Mutating a minibinder against integration host factor

The target was integration host factor from Candidatus Desantisbacteria.

Target sequence: MTSKALINAIGKAANLKPKEAKMILDRMIGAIREGLKKGETIELRGLGTFEVRQRKSKPAQIMKTKTTIRIPARKVPYFKPGKILKRIVNK

Starting binder sequence: SEEEEQEEEVEKAEEALTKALKIKEKGEDSGTREKAKKVLKSLLKKALETGNPMAIAAAAFGLIILA

Modelled complex:
């Protein structure tokens, strides 16, 4: 599903022009993006939670050369799906 | 207060999103689906007027789920 398909879904469901539906999609994405940039947790009850998780530094081996490197500690965006969404996917 | 009103608006939108997800999960009839869409449309319209980003997101996701 592309962003164009999401715009069409919003517009059809809410009886909105494509420009208005795109504005809504942009606001949704923007709110999530800015919240994660600030390190905030964005909970949408029923759907799931967007959050930033810290990954620890760890050693890794490059298979081809047997060389060990250290993967640095990093922040990663994460979506924790809610229970209902997990059930829908396995329906 | 204004803060409490926005929190209530978010709760209502999240409740409607949860109902939309349950409808999607259970495969409810078209009458139930259309009632849920009407509620979500009303909540989205209000959220756009108040400028409440979390309410906008929850209501819009609900409409996408039921689209």
């Amino acid at each position: 599903m592309t962003s164009k398909a999401l715009i069409n879904a919003i517009g059809k469901a809410a009886n909105l022009k494509p420009k208005e539906a795109k504005m809504i999609l942009d606001r949704m994405i923007g709110a999530i993006r800015e919240g994660l940039k600030k390190g905030e947790t964005i909970e949408l009850r029923g759907l799931g939670t967007f959050e930033v998780r810290q990954r620890k530094s760890k050693p890794a081996q490059i298979m081809k050369t047997k060389t060990t490197i250290r993967i640095p500690a990093r922040k990663v965006p994460y979506f924790k799906p809610g229970k209902i969404l997990k059930r829908i996917v396995n329906k | 207060s204004e803060e409490e009103e926005q929190e209530e608006e978010v709760e209502k939108a999240e409740e409607a999103l949860t109902k939309a997800l349950k409808i999607k999960e259970k495969g409810e009839d078209s009458g139930t689906r259309e009632k849920a869409k009407k509620v979500l449309k009303s909540l989205l319209k209000k959220a756009l007027e108040t400028g409440n980003p979390m309410a906008i997101a929850a209501a819009a996701f609900g409409l996408i789920i039921l689209a």

All structures and outcomes described here were predicted by computer, and none was measured experimentally.

Round 1. The pair p.Glu25Phe+p.Ile64Gln ranked far lower than the starting design. Binder Glu25 had formed a salt bridge with target Arg87, while Ile64 had rested against target Leu6 and Ile10. The variant, which could not be docked reliably, gave up a charge pair and put a polar group at a hydrophobic contact. Either change could have been responsible.

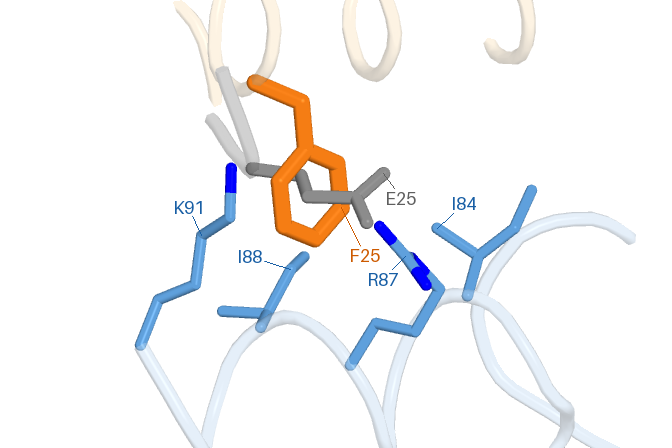
The p.Glu25Phe site with target Ile84, Arg87, Ile88 and Lys91, showing the old side chain in gray, the new one in orange and target residues in blue. These views use one predicted model apiece and draw its polar contacts as dashes; some don't hold up in repeat predictions, and the text doesn't count them.

Round 2. With p.Leu17Glu+p.Leu63Met, predicted binding was much weaker. Binder Leu17 had grazed target Leu44, Arg45 and Leu47, and Leu63 had lain against target Ala13. No dependable complex emerged. A carboxylate near two leucines may have been costly, although the mutations were not separated.

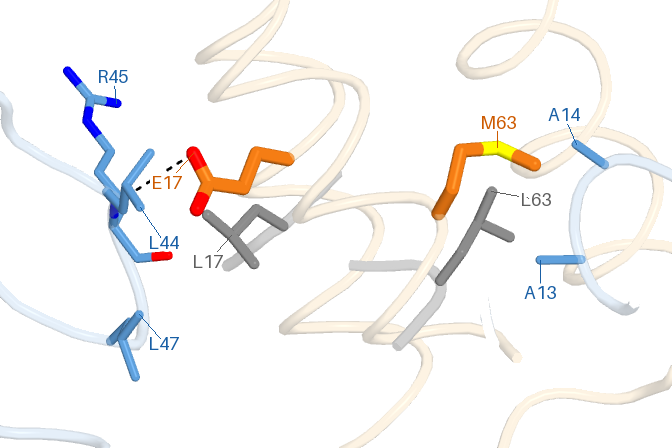
The p.Leu17Glu+p.Leu63Met sites with target Ala13, Ala14, Leu44, Arg45 and Leu47.

Round 3. The combination p.Leu44Lys+p.Phe61Leu was predicted to be strongly deleterious. Binder Leu44 had contacted target Ile24, and Phe61 had covered target Met28, Ile32, Leu44 and Leu47. Adding a charge and removing a ring plausibly weakened these nonpolar contacts, but the variant's placement was too uncertain to tell.

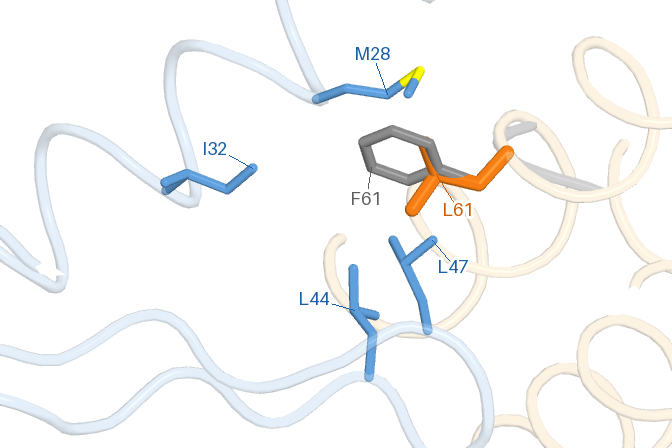
The p.Phe61Leu variant laid onto the earlier design's pose, with target Met28, Ile32, Leu44 and Leu47.

Round 4. The single mutation p.Gly27Leu ranked lower. Gly27 sat in a binder loop, just within reach of target Lys91, and the variant had no well-defined binding mode. Glycine permits backbone angles that leucine disfavors, which this loop may have needed.

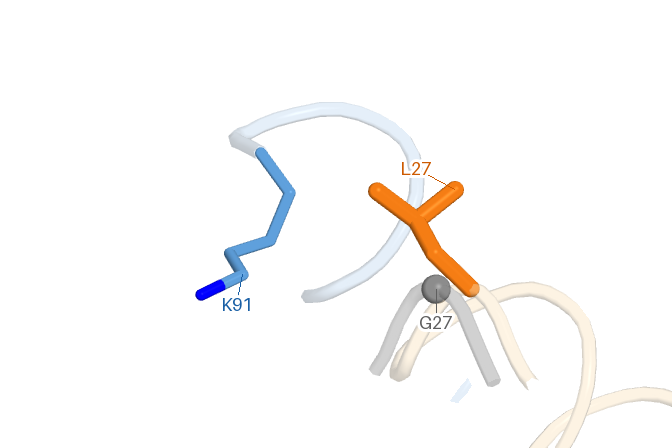
The p.Gly27Leu site with target Lys91.

Round 5. Predicted binding was essentially unchanged by p.Lys22Tyr. Lys22, on the binder's first helix, had leaned on target Ile84, whereas tyrosine only brushed it, suggesting that this contact mattered little. The starting design remained the current lead.

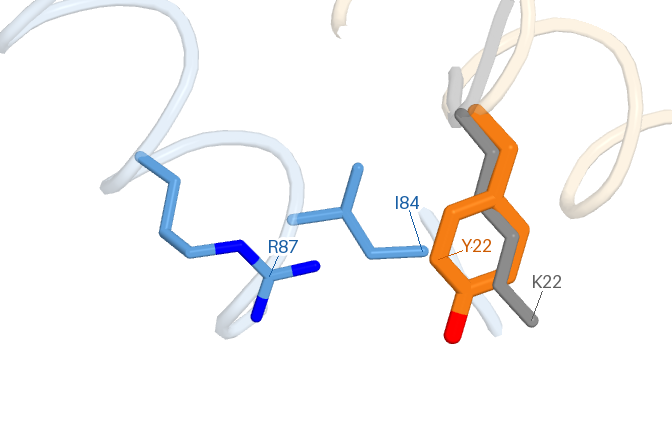
The p.Lys22Tyr site with target Ile84 and Arg87.

Round 6. The pair p.Lys22Leu+p.Ala60Tyr ranked far lower. Binder Lys22 had touched target Ile84 and Ala60 had met target Met28, but the variant found no convincing fit. Since position 22 had already tolerated a substitution, crowding by the large ring at position 60 was the likelier cause.

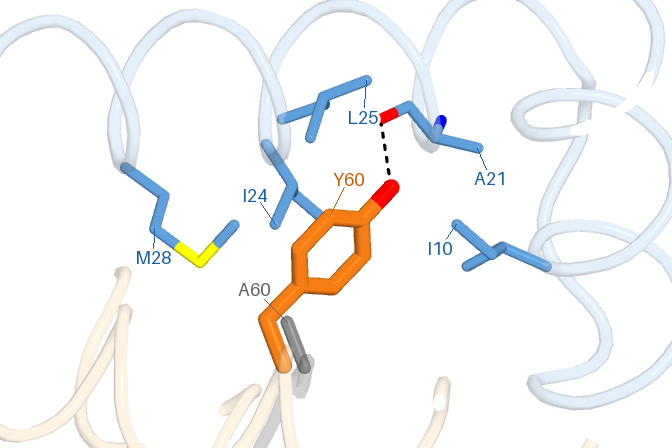
The p.Ala60Tyr site with target Ile10, Ala21, Ile24, Leu25 and Met28.

Round 7. With p.Ala60Gly, predicted binding was much stronger, and this variant became the current lead. Removing the methyl group left only a slight contact with target Met28, while binder Ile56 gained packing against target Arg27. The binder's third helix may have settled more comfortably without a side chain here, consistent with crowding by tyrosine in round 6.

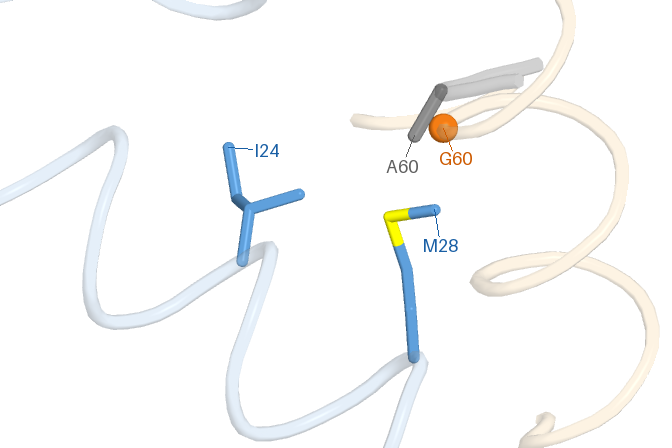
The p.Ala60Gly site with target Ile24 and Met28.

Round 8. The mutation p.Ile64Met was predicted to be strongly deleterious. Both side chains reached target Leu6, Ile10 and Met28, so the contacts did not explain the loss. Branched isoleucine may have fitted better than flexible methionine.

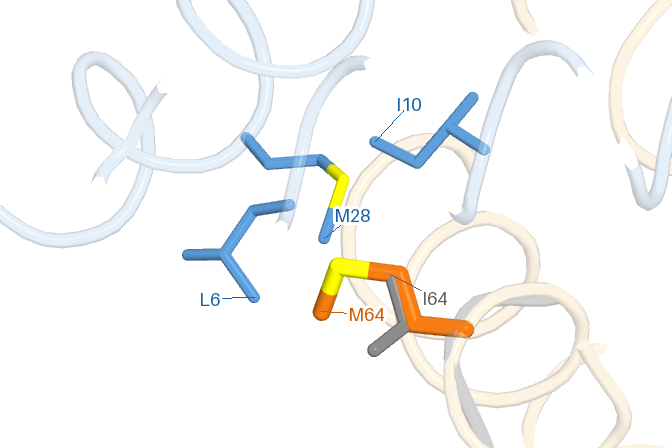
The p.Ile64Met site with target Leu6, Ile10 and Met28.

Round 9. For p.Glu25Met, predicted binding was far weaker. Methionine still lay against target Arg87 and Ile88, but the salt bridge to Arg87 and a hydrogen bond from the binder backbone to target Lys91 disappeared. Nonpolar packing apparently could not replace these polar interactions.

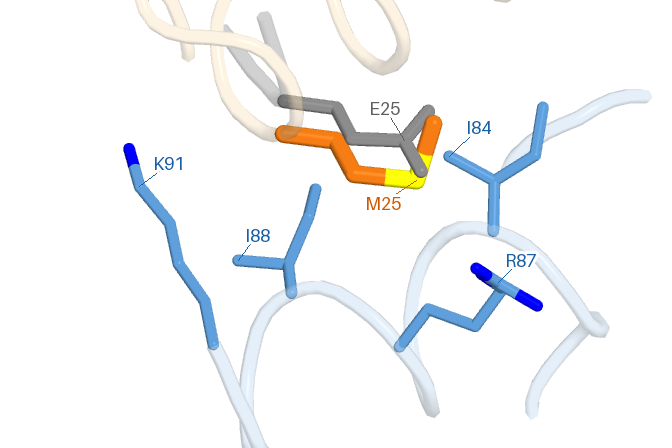
The p.Glu25Met site with target Ile84, Arg87, Ile88 and Lys91.

Round 10. The combination p.Glu25Pro+p.Leu44Met ranked far below the current lead. Binder Met44 preserved the contact with target Ile24, but Pro25 made no persistent contact. Binder Leu21 also lost target Leu47, and binder Lys24 lost target Ile88. Proline, which removed the charge and tends to distort helices, was the more probable cause.

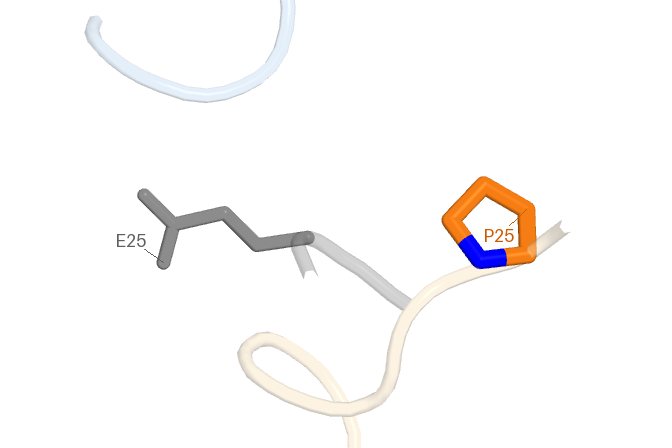
The p.Glu25Pro site, with the old binder laid onto the new pose and no target residue near enough to draw.

Round 11. Together, p.Lys41Thr+p.Leu48Met were predicted to be beneficial, and both entered the current lead. On the binder's second helix, Leu48 had reached only target Ile24, whereas Met48 spanned Met23, Ile24 and Arg27. Thr41 stayed against target Ala14 but lacked lysine's hydrogen bond to its backbone, and binder Met54 lost target Leu44. Methionine's longer reach may have outweighed these losses, though neither mutation was tested alone.

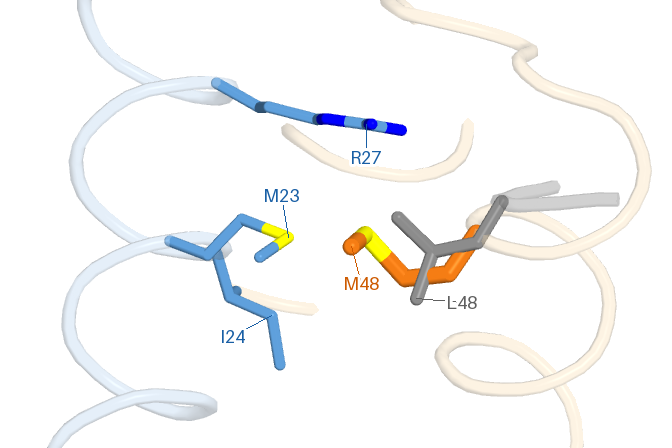
The p.Leu48Met site with target Met23, Ile24 and Arg27.

Round 12. Predicted binding fell sharply with p.Leu63Phe. The ring extended the contact from target Ala13 to Ile10 and Ala14, and binder Ile56 and Ala57 picked up target Met28 and Leu44, respectively. However, binder Thr41 lost target Ala14, and binder Ala67 lost target Ala9. The added bulk seemed to displace its neighbors.

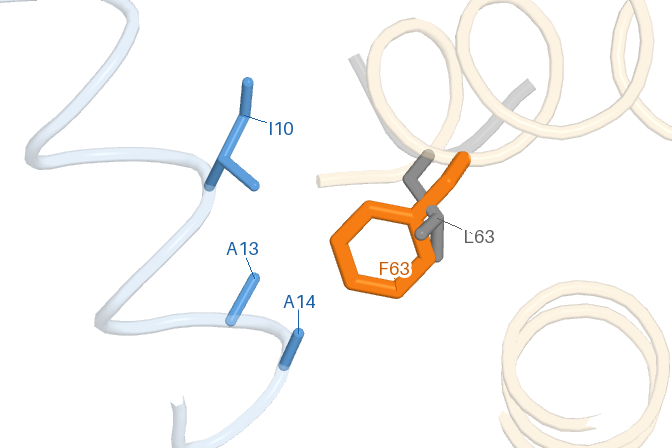
The p.Leu63Phe site with target Ile10, Ala13 and Ala14.

Round 13. The pair p.Ile56Gln+p.Phe61Leu ranked far lower. Binder Ile56 had lain along target Arg27, and Phe61 had filled the hydrophobic patch around target Met28 and Leu47. As in round 3, no reliable complex was obtained. This cast suspicion on leucine at position 61, although it had a partner mutation each time.

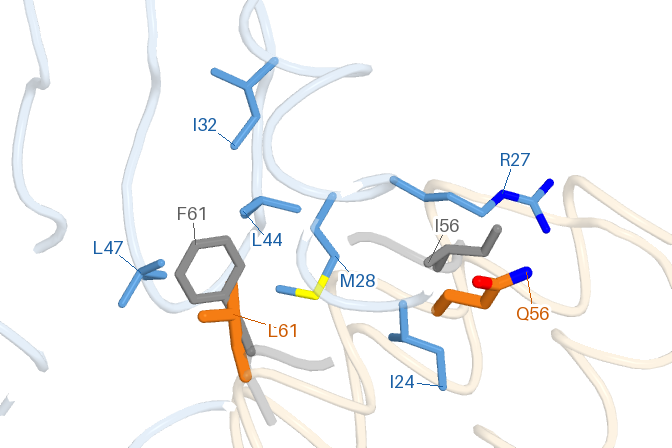
The p.Ile56Gln+p.Phe61Leu sites with target Ile24, Arg27, Met28, Ile32, Leu44 and Leu47.

Round 14. The combination p.Lys45Met+p.Ile56Val was predicted to be neutral and was not kept. Binder Met45 packed against target Leu16, which lysine had only skimmed, while the shorter Val56 loosened the contact with target Arg27. The effects may have canceled, or both may have been small.

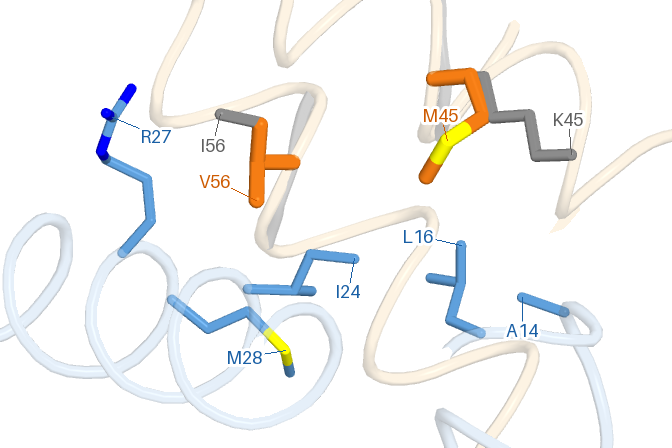
The p.Lys45Met+p.Ile56Val sites with target Ala14, Leu16, Ile24, Arg27 and Met28.

Round 15. Under p.Leu21Ala+p.Leu63Arg, predicted binding was much weaker. Binder Leu21 had nestled among target Gly46, Leu47, Ile84 and Ile88, and Leu63 had covered target Ala13. The variant could not be placed with confidence. Alanine probably left a cavity, and arginine brought charge to a nonpolar surface, so either could have contributed.

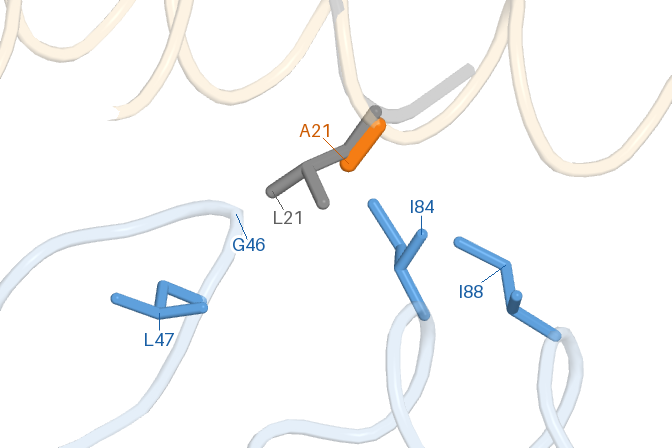
The p.Leu21Ala site with target Gly46, Leu47, Ile84 and Ile88.

Round 16. The pair p.Glu14Asp+p.Phe61Met ranked about level with the current lead, which was retained. Binder Asp14 preserved glutamate's hydrogen bond to the backbone of target Arg45. Met61 held target Met28 and Leu47 but lost Ile32 and Leu44. A ring was therefore apparently dispensable here, and methionine may have adapted to the patch better than leucine.

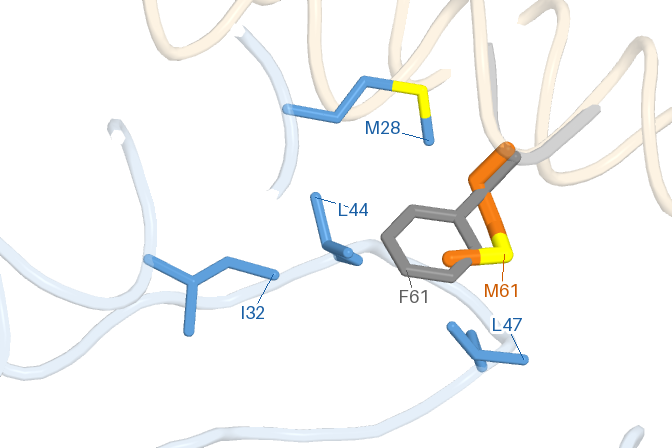
The p.Phe61Met site with target Met28, Ile32, Leu44 and Leu47.

Round 17. With p.Met54Lys+p.Ala57Leu, predicted binding was stronger, and both mutations joined the current lead. Binder Lys54 exchanged methionine's packing on target Ile42 for a hydrogen bond to the backbone of target Glu43. Where Ala57 had scarcely reached the target, Leu57 engaged its Met28, Ala31, Ile32 and Leu44. Binder Phe61 also gained target Phe50. The filled space and the new hydrogen bond could each have helped.

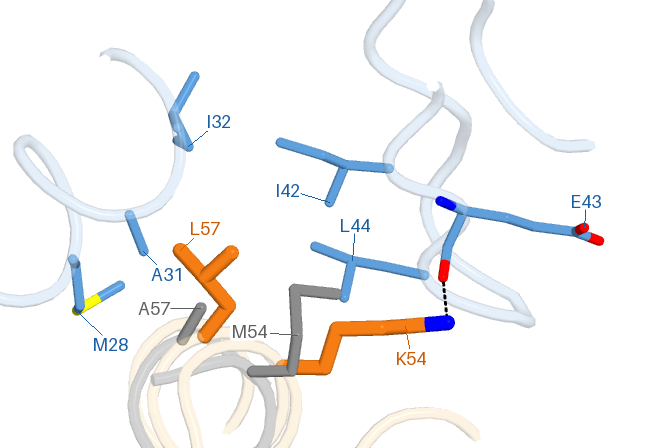
The p.Met54Lys+p.Ala57Leu sites with target Met28, Ala31, Ile32, Ile42, Glu43 and Leu44.

Round 18. The combination p.Glu25Tyr+p.Leu63Phe was predicted to be strongly deleterious. Binder Tyr25 touched target Arg87, Ile88 and Lys91 and made a backbone hydrogen bond to Lys91, but the salt bridge was gone. Phe63 again spread over target Ile10, Ala13 and Ala14, while binder Ala67 lost target Ala9. Phenylalanine alone had been costly in round 12, so tyrosine's share was unclear.

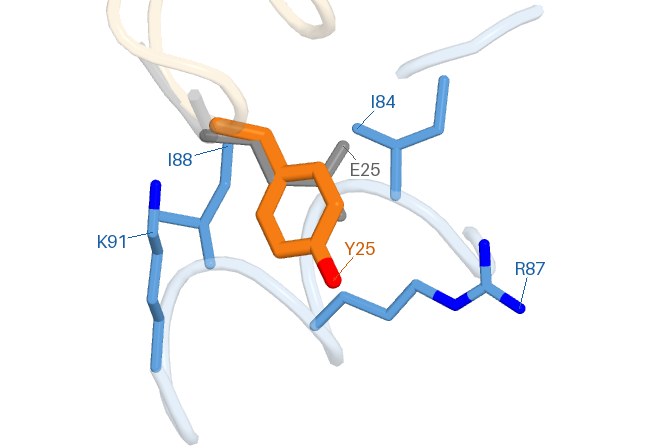
The p.Glu25Tyr site with target Ile84, Arg87, Ile88 and Lys91.

Round 19. The mutation p.Leu57Tyr ranked far lower. Tyrosine kept leucine's contacts and added target Ile42, and binder Leu17 gained target Leu44. However, binder Glu14 and Lys54 lost their hydrogen bonds to the backbones of target Arg45 and Glu43, respectively. The ring probably overfilled the site and shifted the binder.

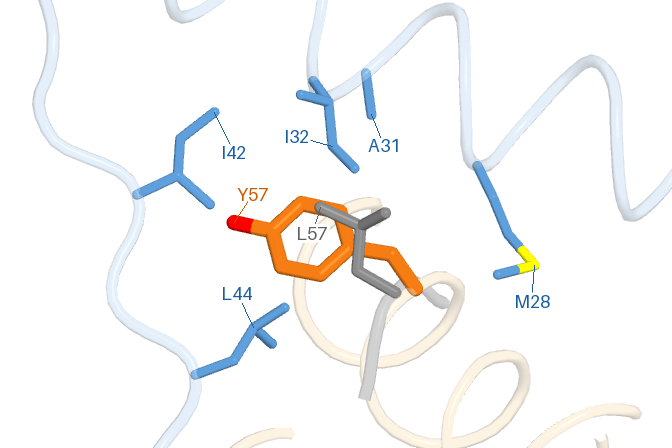
The p.Leu57Tyr site with target Met28, Ala31, Ile32, Ile42 and Leu44.

The best design was thus that of round 17, carrying p.Lys41Thr+p.Leu48Met+p.Met54Lys+p.Ala57Leu+p.Ala60Gly. It ranked far higher than the starting design, and its interface was predicted with confidence.

Final binder sequence: SEEEEQEEEVEKAEEALTKALKIKEKGEDSGTREKAKKVLTSLLKKAMETGNPKAILAAGFGLIILA

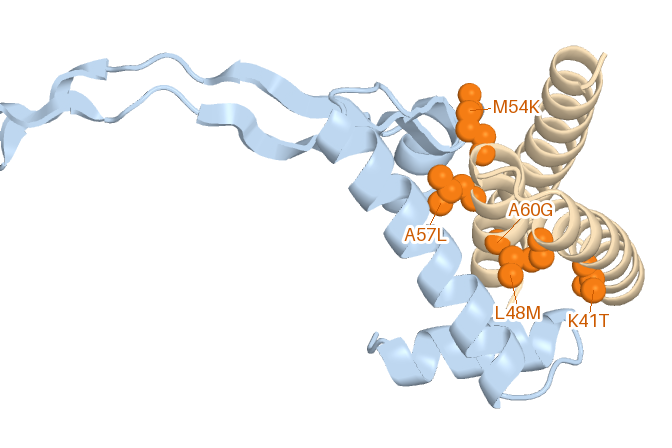
The final complex, with the target in pale blue, the binder in pale orange and side chains differing from the start as orange spheres.

Overall, the predictions favored closely fitting hydrophobic side chains on the binder's third helix. Leu57 and Phe61 covered the target patch around Met28, Ile32 and Leu44, Ile64 met target Leu6 and Ile10, and Leu63 lay on target Ala13, with glycine preferred at position 60. From the other helices, binder Leu21 reached target Leu47, Ile84 and Ile88, while binder Leu44 and Met48 lay against target Ile24.

The favored polar contacts were a salt bridge from binder Glu25 to target Arg87, and hydrogen bonds from binder Glu14 and Thr18 to the backbone of target Arg45 and from binder Lys54 to that of target Glu43. The predictions argued against aromatic rings at binder positions 57 and 63, methionine at 64, and the loss of Glu25 or Gly27. Less directly, they discouraged bulk at 60, leucine at 61 and charges at nonpolar contacts. Extra contacts tended not to help when they displaced existing ones.